Substitutions in a nanobody designed against a Rieske domain-containing protein

Target, from Candidatus Marsarchaeota group 2 (possibly one domain of the protein): MLTWVRLCSLRELEDGKPKGFNVRGRDLVALRVGSMVYVCDRWCTHEQGDMGMGWVEGTVITCPDHGSQFDLAKGGKNVLGPDGEPAGSVADLHVFDVRVEGAEVNVDI

Starting nanobody: QVQLVETGGGLVQPGGSLRLSCTASGFTVRDKTMTWYRQAPGKQRELVAVIFKGSGFTNYTDSVRGRFTISRDNTKNMVYLQMNSLKPEDTAVYYCNVYGSDSWGQGTQVTVSS

The two are predicted to dock like this:
Amino acid sequence: MLTWVRLCSLRELEDGKPKGFNVRGRDLVALRVGSMVYVCDRWCTHEQGDMGMGWVEGTVITCPDHGSQFDLAKGGKNVLGPDGEPAGSVADLHVFDVRVEGAEVNVDI
Amino acid sequence: QVQLVETGGGLVQPGGSLRLSCTASGFTVRDKTMTWYRQAPGKQRELVAVIFKGSGFTNYTDSVRGRFTISRDNTKNMVYLQMNSLKPEDTAVYYCNVYGSDSWGQGTQVTVSS
Repeated sequence: MLTWVRLCSLRELEDGKPKGFNVRGRDLVALRVGSMVYVCDRWCTHEQGDMGMGWVEGTVITCPDHGSQFDLAKGGKNVLGPDGEPAGSVADLHVFDVRVEGAEVNVDI
Repeated sequence: QVQLVETGGGLVQPGGSLRLSCTASGFTVRDKTMTWYRQAPGKQRELVAVIFKGSGFTNYTDSVRGRFTISRDNTKNMVYLQMNSLKPEDTAVYYCNVYGSDSWGQGTQVTVSS
């Protein structure tokens, strides 16, 4: 049995702008970068800052609370910790498998 | 009511310095992630500098790193942007805001020109 669920239409995603979703009770954030779509957990692994309100430089999303950064193209790897702490100082942000079929974005949750 | 007023802009020669001020009321600047953005004519508004809530950790866009310094005075409830080694490319209207707010003030014009 597949665990894939529809997240949104591709047209709902503005390039470079994270957007929050709730799917089957799970809070997620989607980010479109060019032809790629990334999906991650919404809540920062440090103290649950809202990554849907984060800003993006390339595939790196920054939590607005304390500046933790995660590279979504590298599996959500913590590349800068809170308040300038070294990479890896908090857990990586969970990144989900994504399938874009036509104009539909599906996620494996 | 939340209000942010930007001041300190002006005309300056390349290589010069300016200090922008942001006076906040209706909230405590320490409790919010505070930002400076800028917008040049015909361009999208861009983030320049951020000071994170609580600790006051700061970060900058690459084009200003080493030249600009964001700071805050929690007792006066103000945020500052010290701009050194100014270049013509820094010409823009500068805005102070709470991160994530869509509510923008008038900003303060910075013009770097010989």

The site comprised the target's strand residues Trp55, Glu57, Thr62, Gly67, Gln69 and Leu80, and its loop residues Lys17, Met53, Pro64, Asp65, His66, Asp83 and Gly84. Numbering is sequential along each chain rather than by an antibody scheme, and substitutions always refer to the binder. All structures and binding changes described here were computed, not observed experimentally. Each candidate was made from the running best and compared with it, beginning with the starting nanobody, which had no reliably modelled binding position.

The first candidate, T33S in CDR1, increased predicted affinity. Ser33 formed hydrogen bonds to the target backbone at Pro64 and Asp65. Serine keeps threonine's hydroxyl but lacks its methyl group, which may have eased the approach to this loop. This candidate became the running best.

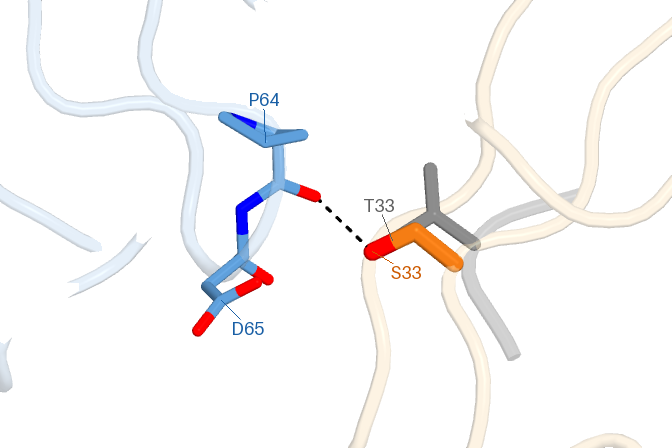
T33S beside target Pro64 and Asp65, with the old side chain in gray, the new one in orange and target residues in blue. The close-ups each come from a single predicted structure, whose polar contacts are dashed; some don't hold up in repeat predictions, and the text doesn't count them.

V50Y in CDR2 brought a further increase and was also carried forward. Val50 had rested against target Trp55; the longer Tyr50 kept that contact, reached Thr62 and hydrogen-bonded to Glu57. The binder's Ser33, Thr35 and Tyr37 also came into contact with Trp55, suggesting a snugger fit around the target's indole ring.

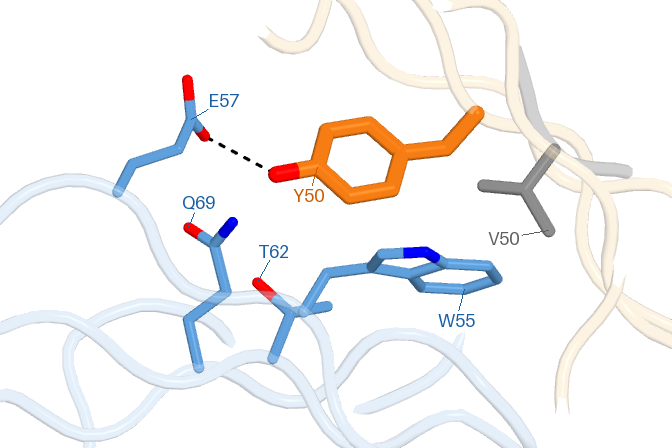
V50Y with target Trp55, Glu57, Thr62 and Gln69.

Combining K53E, S55R and F57L in CDR2 sharply decreased predicted affinity and left the binding position uncertain. Binder Lys53 had formed a salt bridge with target Asp65, Ser55 had hydrogen-bonded to Asp83, and Phe57 had lain against Asp83 and Gly84. A glutamate facing Asp65 could be repulsive, but the three effects could not be separated.

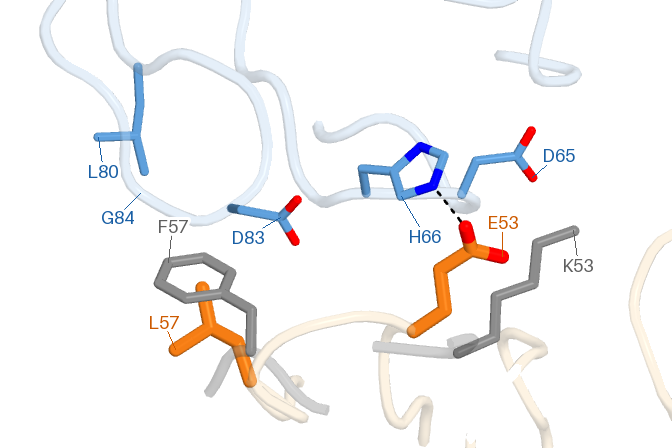
F57L and K53E with target Asp65, His66, Leu80, Asp83 and Gly84.

With T35L in CDR1, predicted affinity fell steeply. Thr35 had touched target Trp55, and the candidate could no longer be placed reliably. Leucine ordinarily suits an indole surface, so its extra bulk may have been hard to accommodate among the binder side chains then surrounding Trp55.

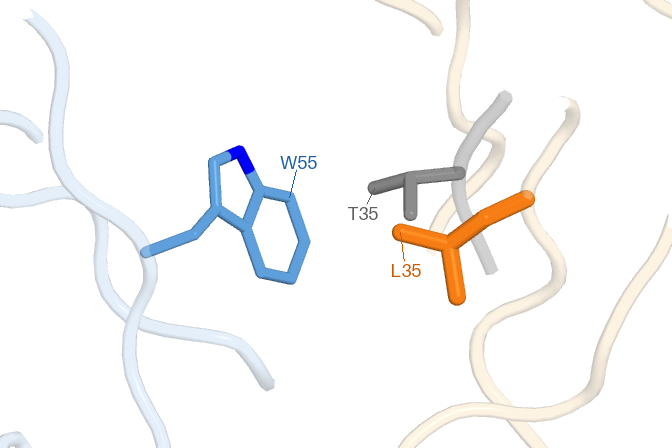
T35L beside target Trp55.

The next candidate joined F52Y in CDR2 with N97S and D102N in CDR3, and predicted affinity decreased greatly. Binder Phe52 had contacted target Trp55, Thr62, Pro64, His66 and Gly67, whereas Asn97 only grazed Trp55 and Asp102 formed a salt bridge with Lys17. No dependable complex emerged, and this candidate alone could not show which substitution was responsible.

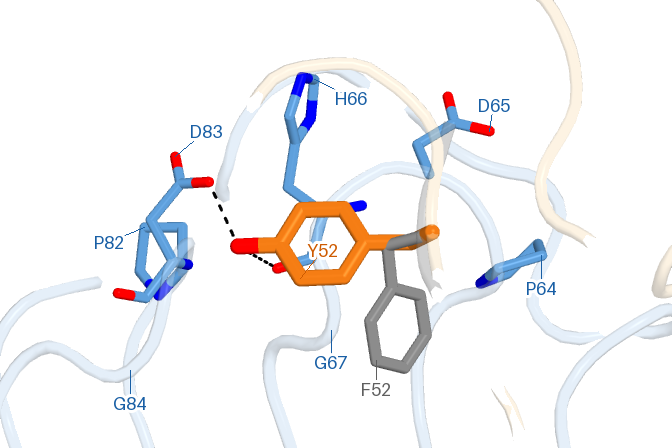
F52Y with target Pro64, Asp65, His66, Gly67, Asp83 and Gly84.

F52I left predicted affinity essentially unchanged and was not adopted. The smaller Ile52 kept contact with target Trp55, His66 and Gly67 but not with Thr62 or Pro64. Binder Tyr50 switched its hydrogen bond from Glu57 to Gln69, and Tyr37 lost contact with Trp55. An aromatic ring was evidently dispensable at position 52.

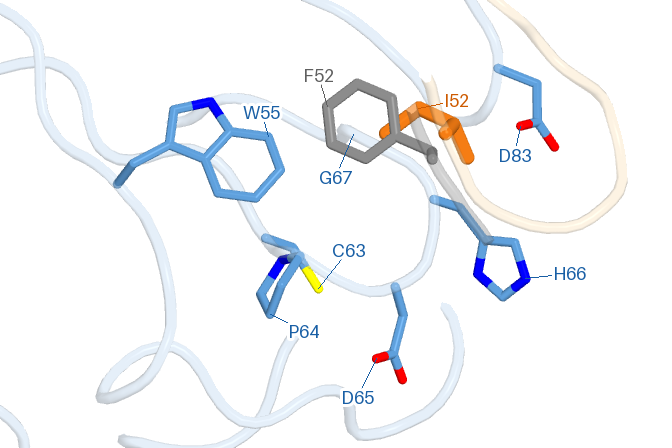
F52I with target Trp55, Pro64, His66 and Gly67.

Predicted affinity also held level with D102V. The salt bridge from binder Asp102 to target Lys17 disappeared, and valine made no persistent contact in its place. The ion pair probably contributed little, as is common when water competes for the charges. The running best kept Asp102.

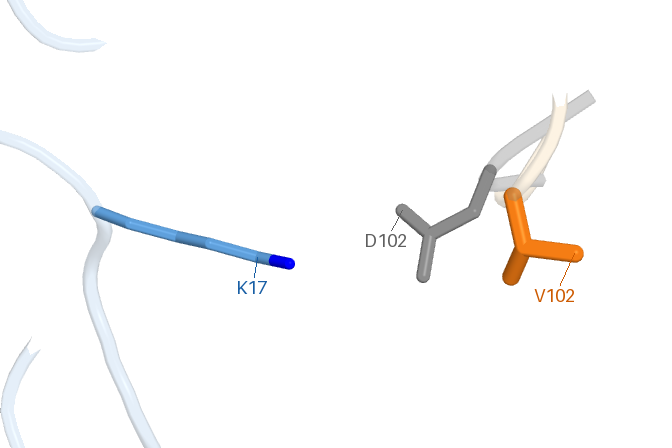
D102V beside target Lys17.

F57I caused a large decrease in predicted affinity, with no well-defined complex. Binder Phe57 had covered target Asp83 and Gly84. A flat ring can lie close to the backbone exposed at a glycine, which the shorter, branched isoleucine probably could not match.

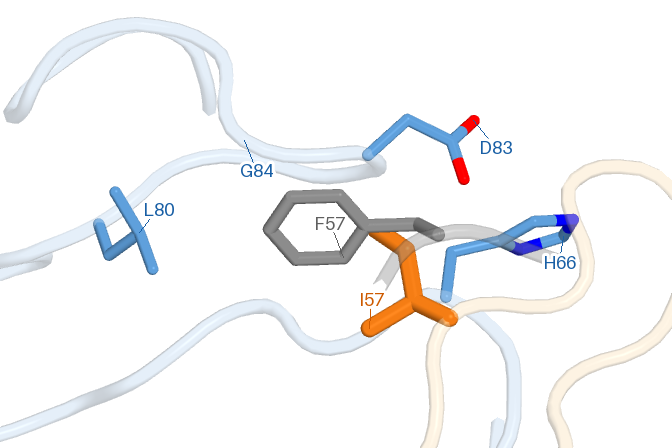
F57I with target His66, Leu80, Asp83 and Gly84.

On its own, F52Y markedly decreased predicted affinity and made the placement unreliable. Tyrosine adds only a hydroxyl to the ring that had sat among target Trp55, Pro64, His66 and Gly67. Since isoleucine was tolerated, the position may lack room for the added length or a partner for the polar tip. This substitution could by itself account for the earlier decrease with N97S and D102N.

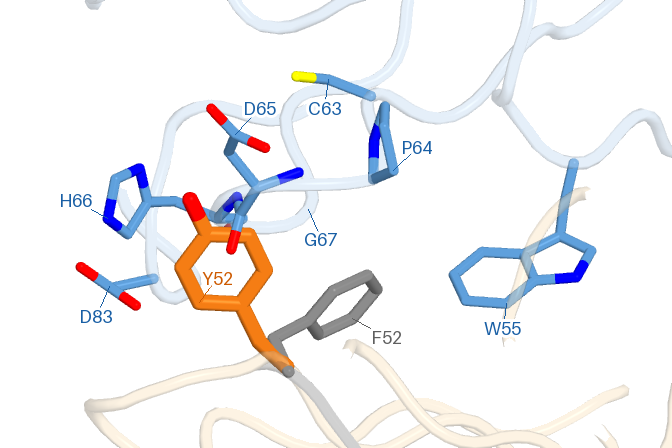
F52Y laid onto the earlier design's pose, with target Trp55, Pro64, His66 and Gly67.

In CDR3, Y99M lowered predicted affinity substantially. Binder Tyr99 had lain against target Met53, Trp55 and Pro64, while the methionine candidate found no consistent position. A flexible nonpolar chain apparently could not stand in for the ring and its hydroxyl.

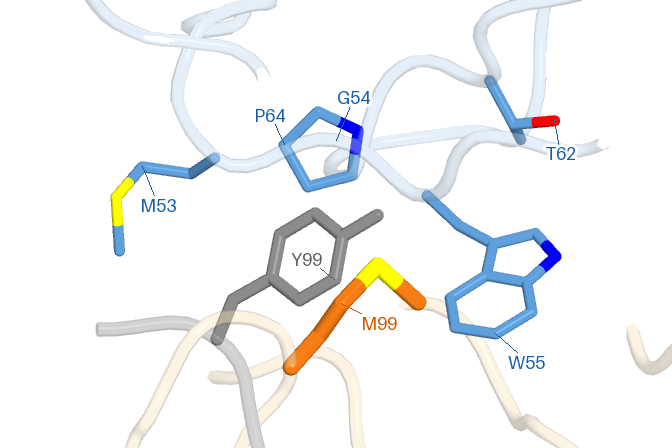
Y99M with target Met53, Trp55 and Pro64.

A large predicted decrease also followed Y99W. Although tryptophan preserved aromatic character, the contacts with target Met53, Trp55 and Pro64 gave way to an uncertain complex. The wider indole may have fitted this space poorly.

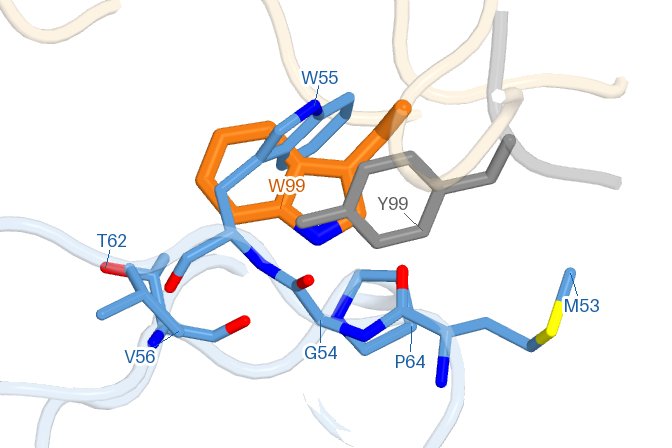
Y99W laid onto the earlier design's pose, with target Met53, Trp55 and Pro64.

Together, S33T, Y50V and Y99F strongly decreased predicted affinity. This candidate amounted to the starting nanobody with Phe99 and, like it, could not be positioned with confidence. It removed the Tyr50 hydrogen bond to target Glu57 and replaced the serine that had bonded to the Pro64 backbone. With both earlier gains undone, the effect of Y99F remained unknown.

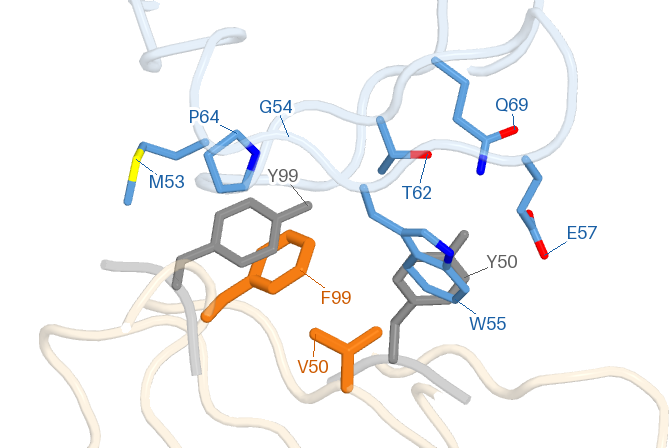
Y99F and Y50V with target Met53, Trp55, Glu57, Thr62 and Pro64.

For S33E, predicted affinity dropped sharply and the binding position was lost. Binder Ser33 had touched target Trp55 while hydrogen-bonding to the Pro64 backbone. Glutamate is longer, cannot normally donate a hydrogen bond and would bring negative charge near target Asp65, any of which could explain the decrease.

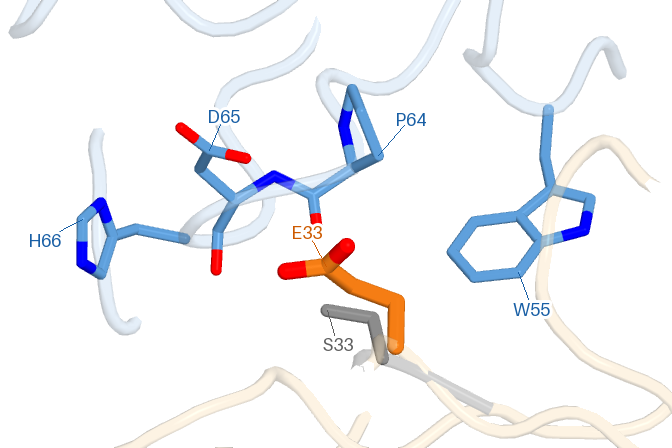
S33E laid onto the earlier design's pose, with target Trp55, Pro64, Asp65 and His66.

Y99R made no appreciable difference to predicted affinity, and Tyr99 was retained. Arginine kept contact with target Met53 and Trp55 and added a hydrogen bond to the Met53 backbone, but the Pro64 contact and the salt bridge from binder Asp102 to Lys17 were lost. Its long chain and polar tip seemed to compensate for the missing ring.

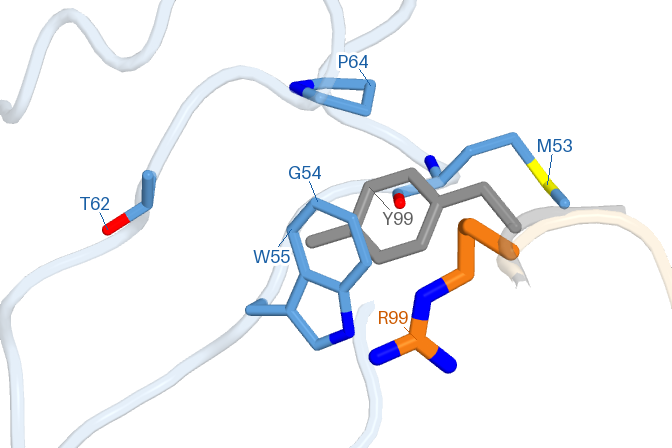
Y99R with target Met53, Trp55 and Pro64.

Predicted affinity decreased greatly with Y99L, and no trustworthy complex replaced the one in which Tyr99 met target Met53, Trp55 and Pro64. Taken with the methionine, tryptophan and arginine candidates, this suggested that hydrophobicity was insufficient here and that a suitably shaped side chain with a polar end was preferred.

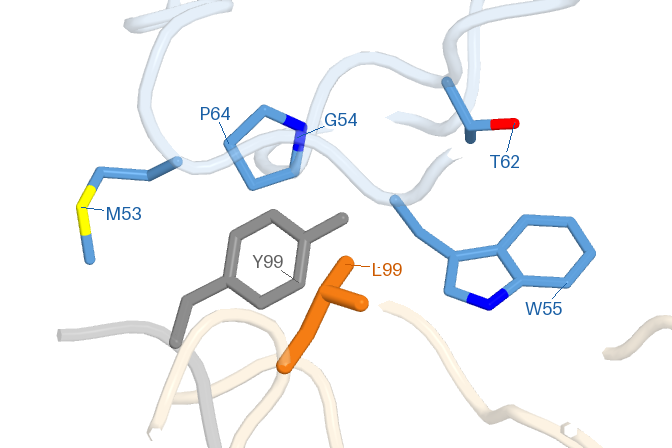
Y99L with target Met53, Trp55 and Pro64.

S33A likewise produced a steep predicted decrease and an unresolved binding position. Alanine removes only the hydroxyl, which pointed to the importance of the hydrogen bond to the target's Pro64 backbone. Given the results with threonine and glutamate, position 33 appeared to need both that hydroxyl and a small, unbranched side chain.

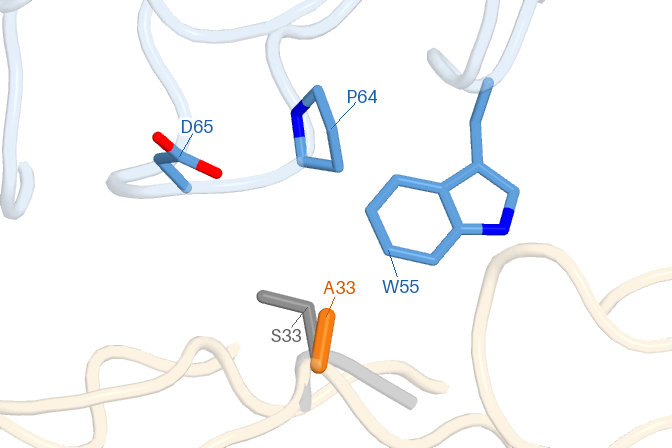
S33A with target Trp55, Pro64 and Asp65.

The combination of T35L, F52I and Y99Q greatly increased predicted affinity and became the running best. Leu35 contacted target Trp55, as threonine had; Ile52 met Trp55, His66 and Gly67 but gave up Thr62 and Pro64; and Gln99 kept only Pro64 of the tyrosine's partners. Elsewhere in the binder, Tyr50 exchanged its hydrogen bond to Glu57 for one to Gln69, Asp102 settled against Lys17, and Tyr37 and Leu47 lost contact with Trp55.

These contacts did not readily explain so large a gain. Because T35L alone had been detrimental and F52I neutral, the substitutions may have cooperated, with smaller residues at 52 and 99 making room for leucine. Y99Q was never tested alone, and no single substitution could be credited.

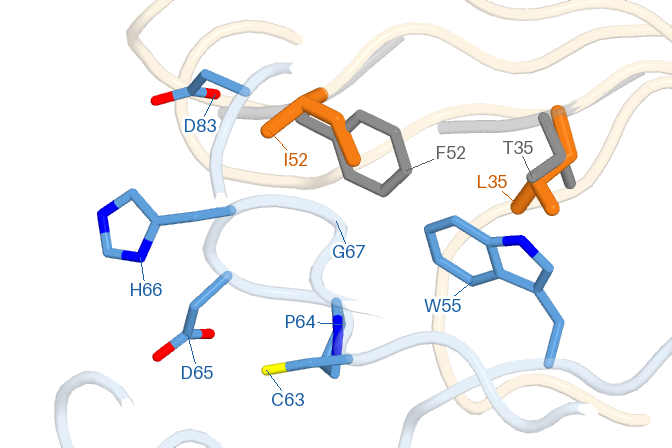
F52I and T35L with target Trp55, Pro64, His66 and Gly67.

F57M decreased predicted affinity and was not kept. Binder Met57 still touched target Asp83 but lost the contact that phenylalanine had made with Gly84. As with isoleucine, a nonpolar chain seemed to cover this loop less well than a flat ring.

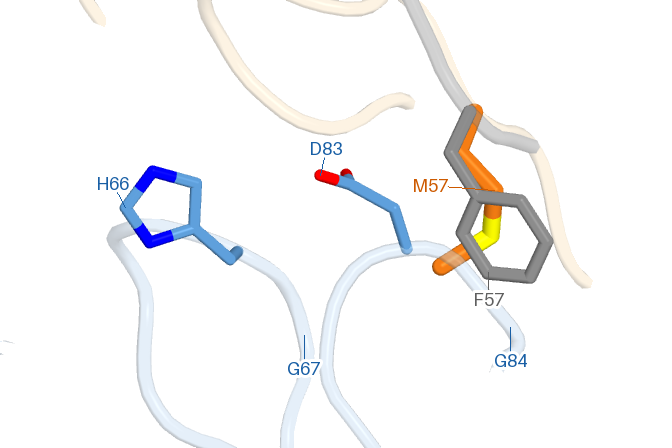
F57M with target His66, Gly67, Asp83 and Gly84.

Reverting position 52 with I52F caused a large decrease in predicted affinity. Ile52 had fitted against target Trp55, His66 and Gly67, but the phenylalanine candidate had no reliable placement. The two residues had been interchangeable alongside Thr35 and Tyr99, so the preference depended on context. Both candidates pairing Leu35 with Phe52 fared poorly, consistent with crowding around Trp55.

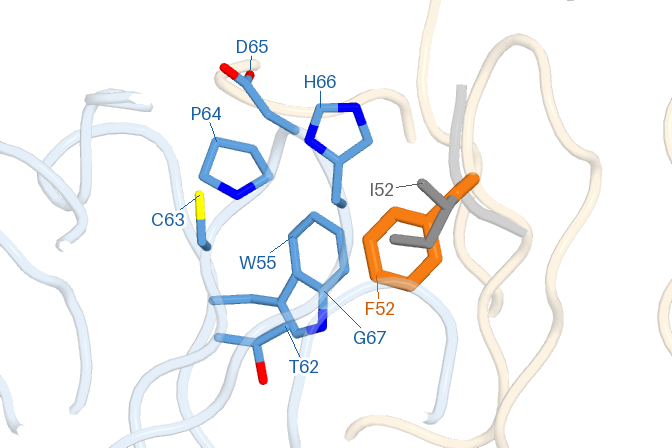
I52F with target Trp55, Thr62, Pro64, His66 and Gly67.

The best design overall carried T33S, T35L, V50Y, F52I and Y99Q. Its predicted affinity was far higher than that of the starting nanobody, and its interface was modelled with confidence.

Final nanobody: QVQLVETGGGLVQPGGSLRLSCTASGFTVRDKSMLWYRQAPGKQRELVAYIIKGSGFTNYTDSVRGRFTISRDNTKNMVYLQMNSLKPEDTAVYYCNVQGSDSWGQGTQVTVSS

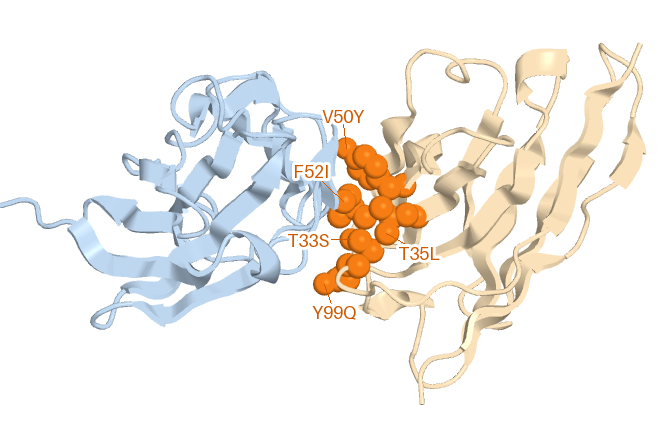
The whole final complex, with the target in pale blue, the binder in pale orange and the side chains that differ from the start as orange spheres.

Overall, the predictions favored a binder that surrounded target Trp55 while hydrogen-bonding to the Pro64 backbone. They preferred serine at binder position 33 for that bond, tyrosine at 50 to meet Trp55 and bond to Gln69 or Glu57, and compact nonpolar residues, Leu35 with Ile52, together with Gln99 against Pro64. Position 57 was best served by a flat phenylalanine ring over Asp83 and Gly84. Binder Lys53 and Ser55 engaged target Asp65 and Asp83, and Gly100 made a backbone hydrogen bond with Met53, though none was tested individually. The Asp102 salt bridge to Lys17 appeared optional where it was tested.

The predictions disfavored threonine, alanine or glutamate at 33, tyrosine at 52, isoleucine or methionine at 57, and methionine, leucine or tryptophan at 99. They also argued against pairing Leu35 with Phe52, and so favored choosing the side chains around target Trp55 as a set.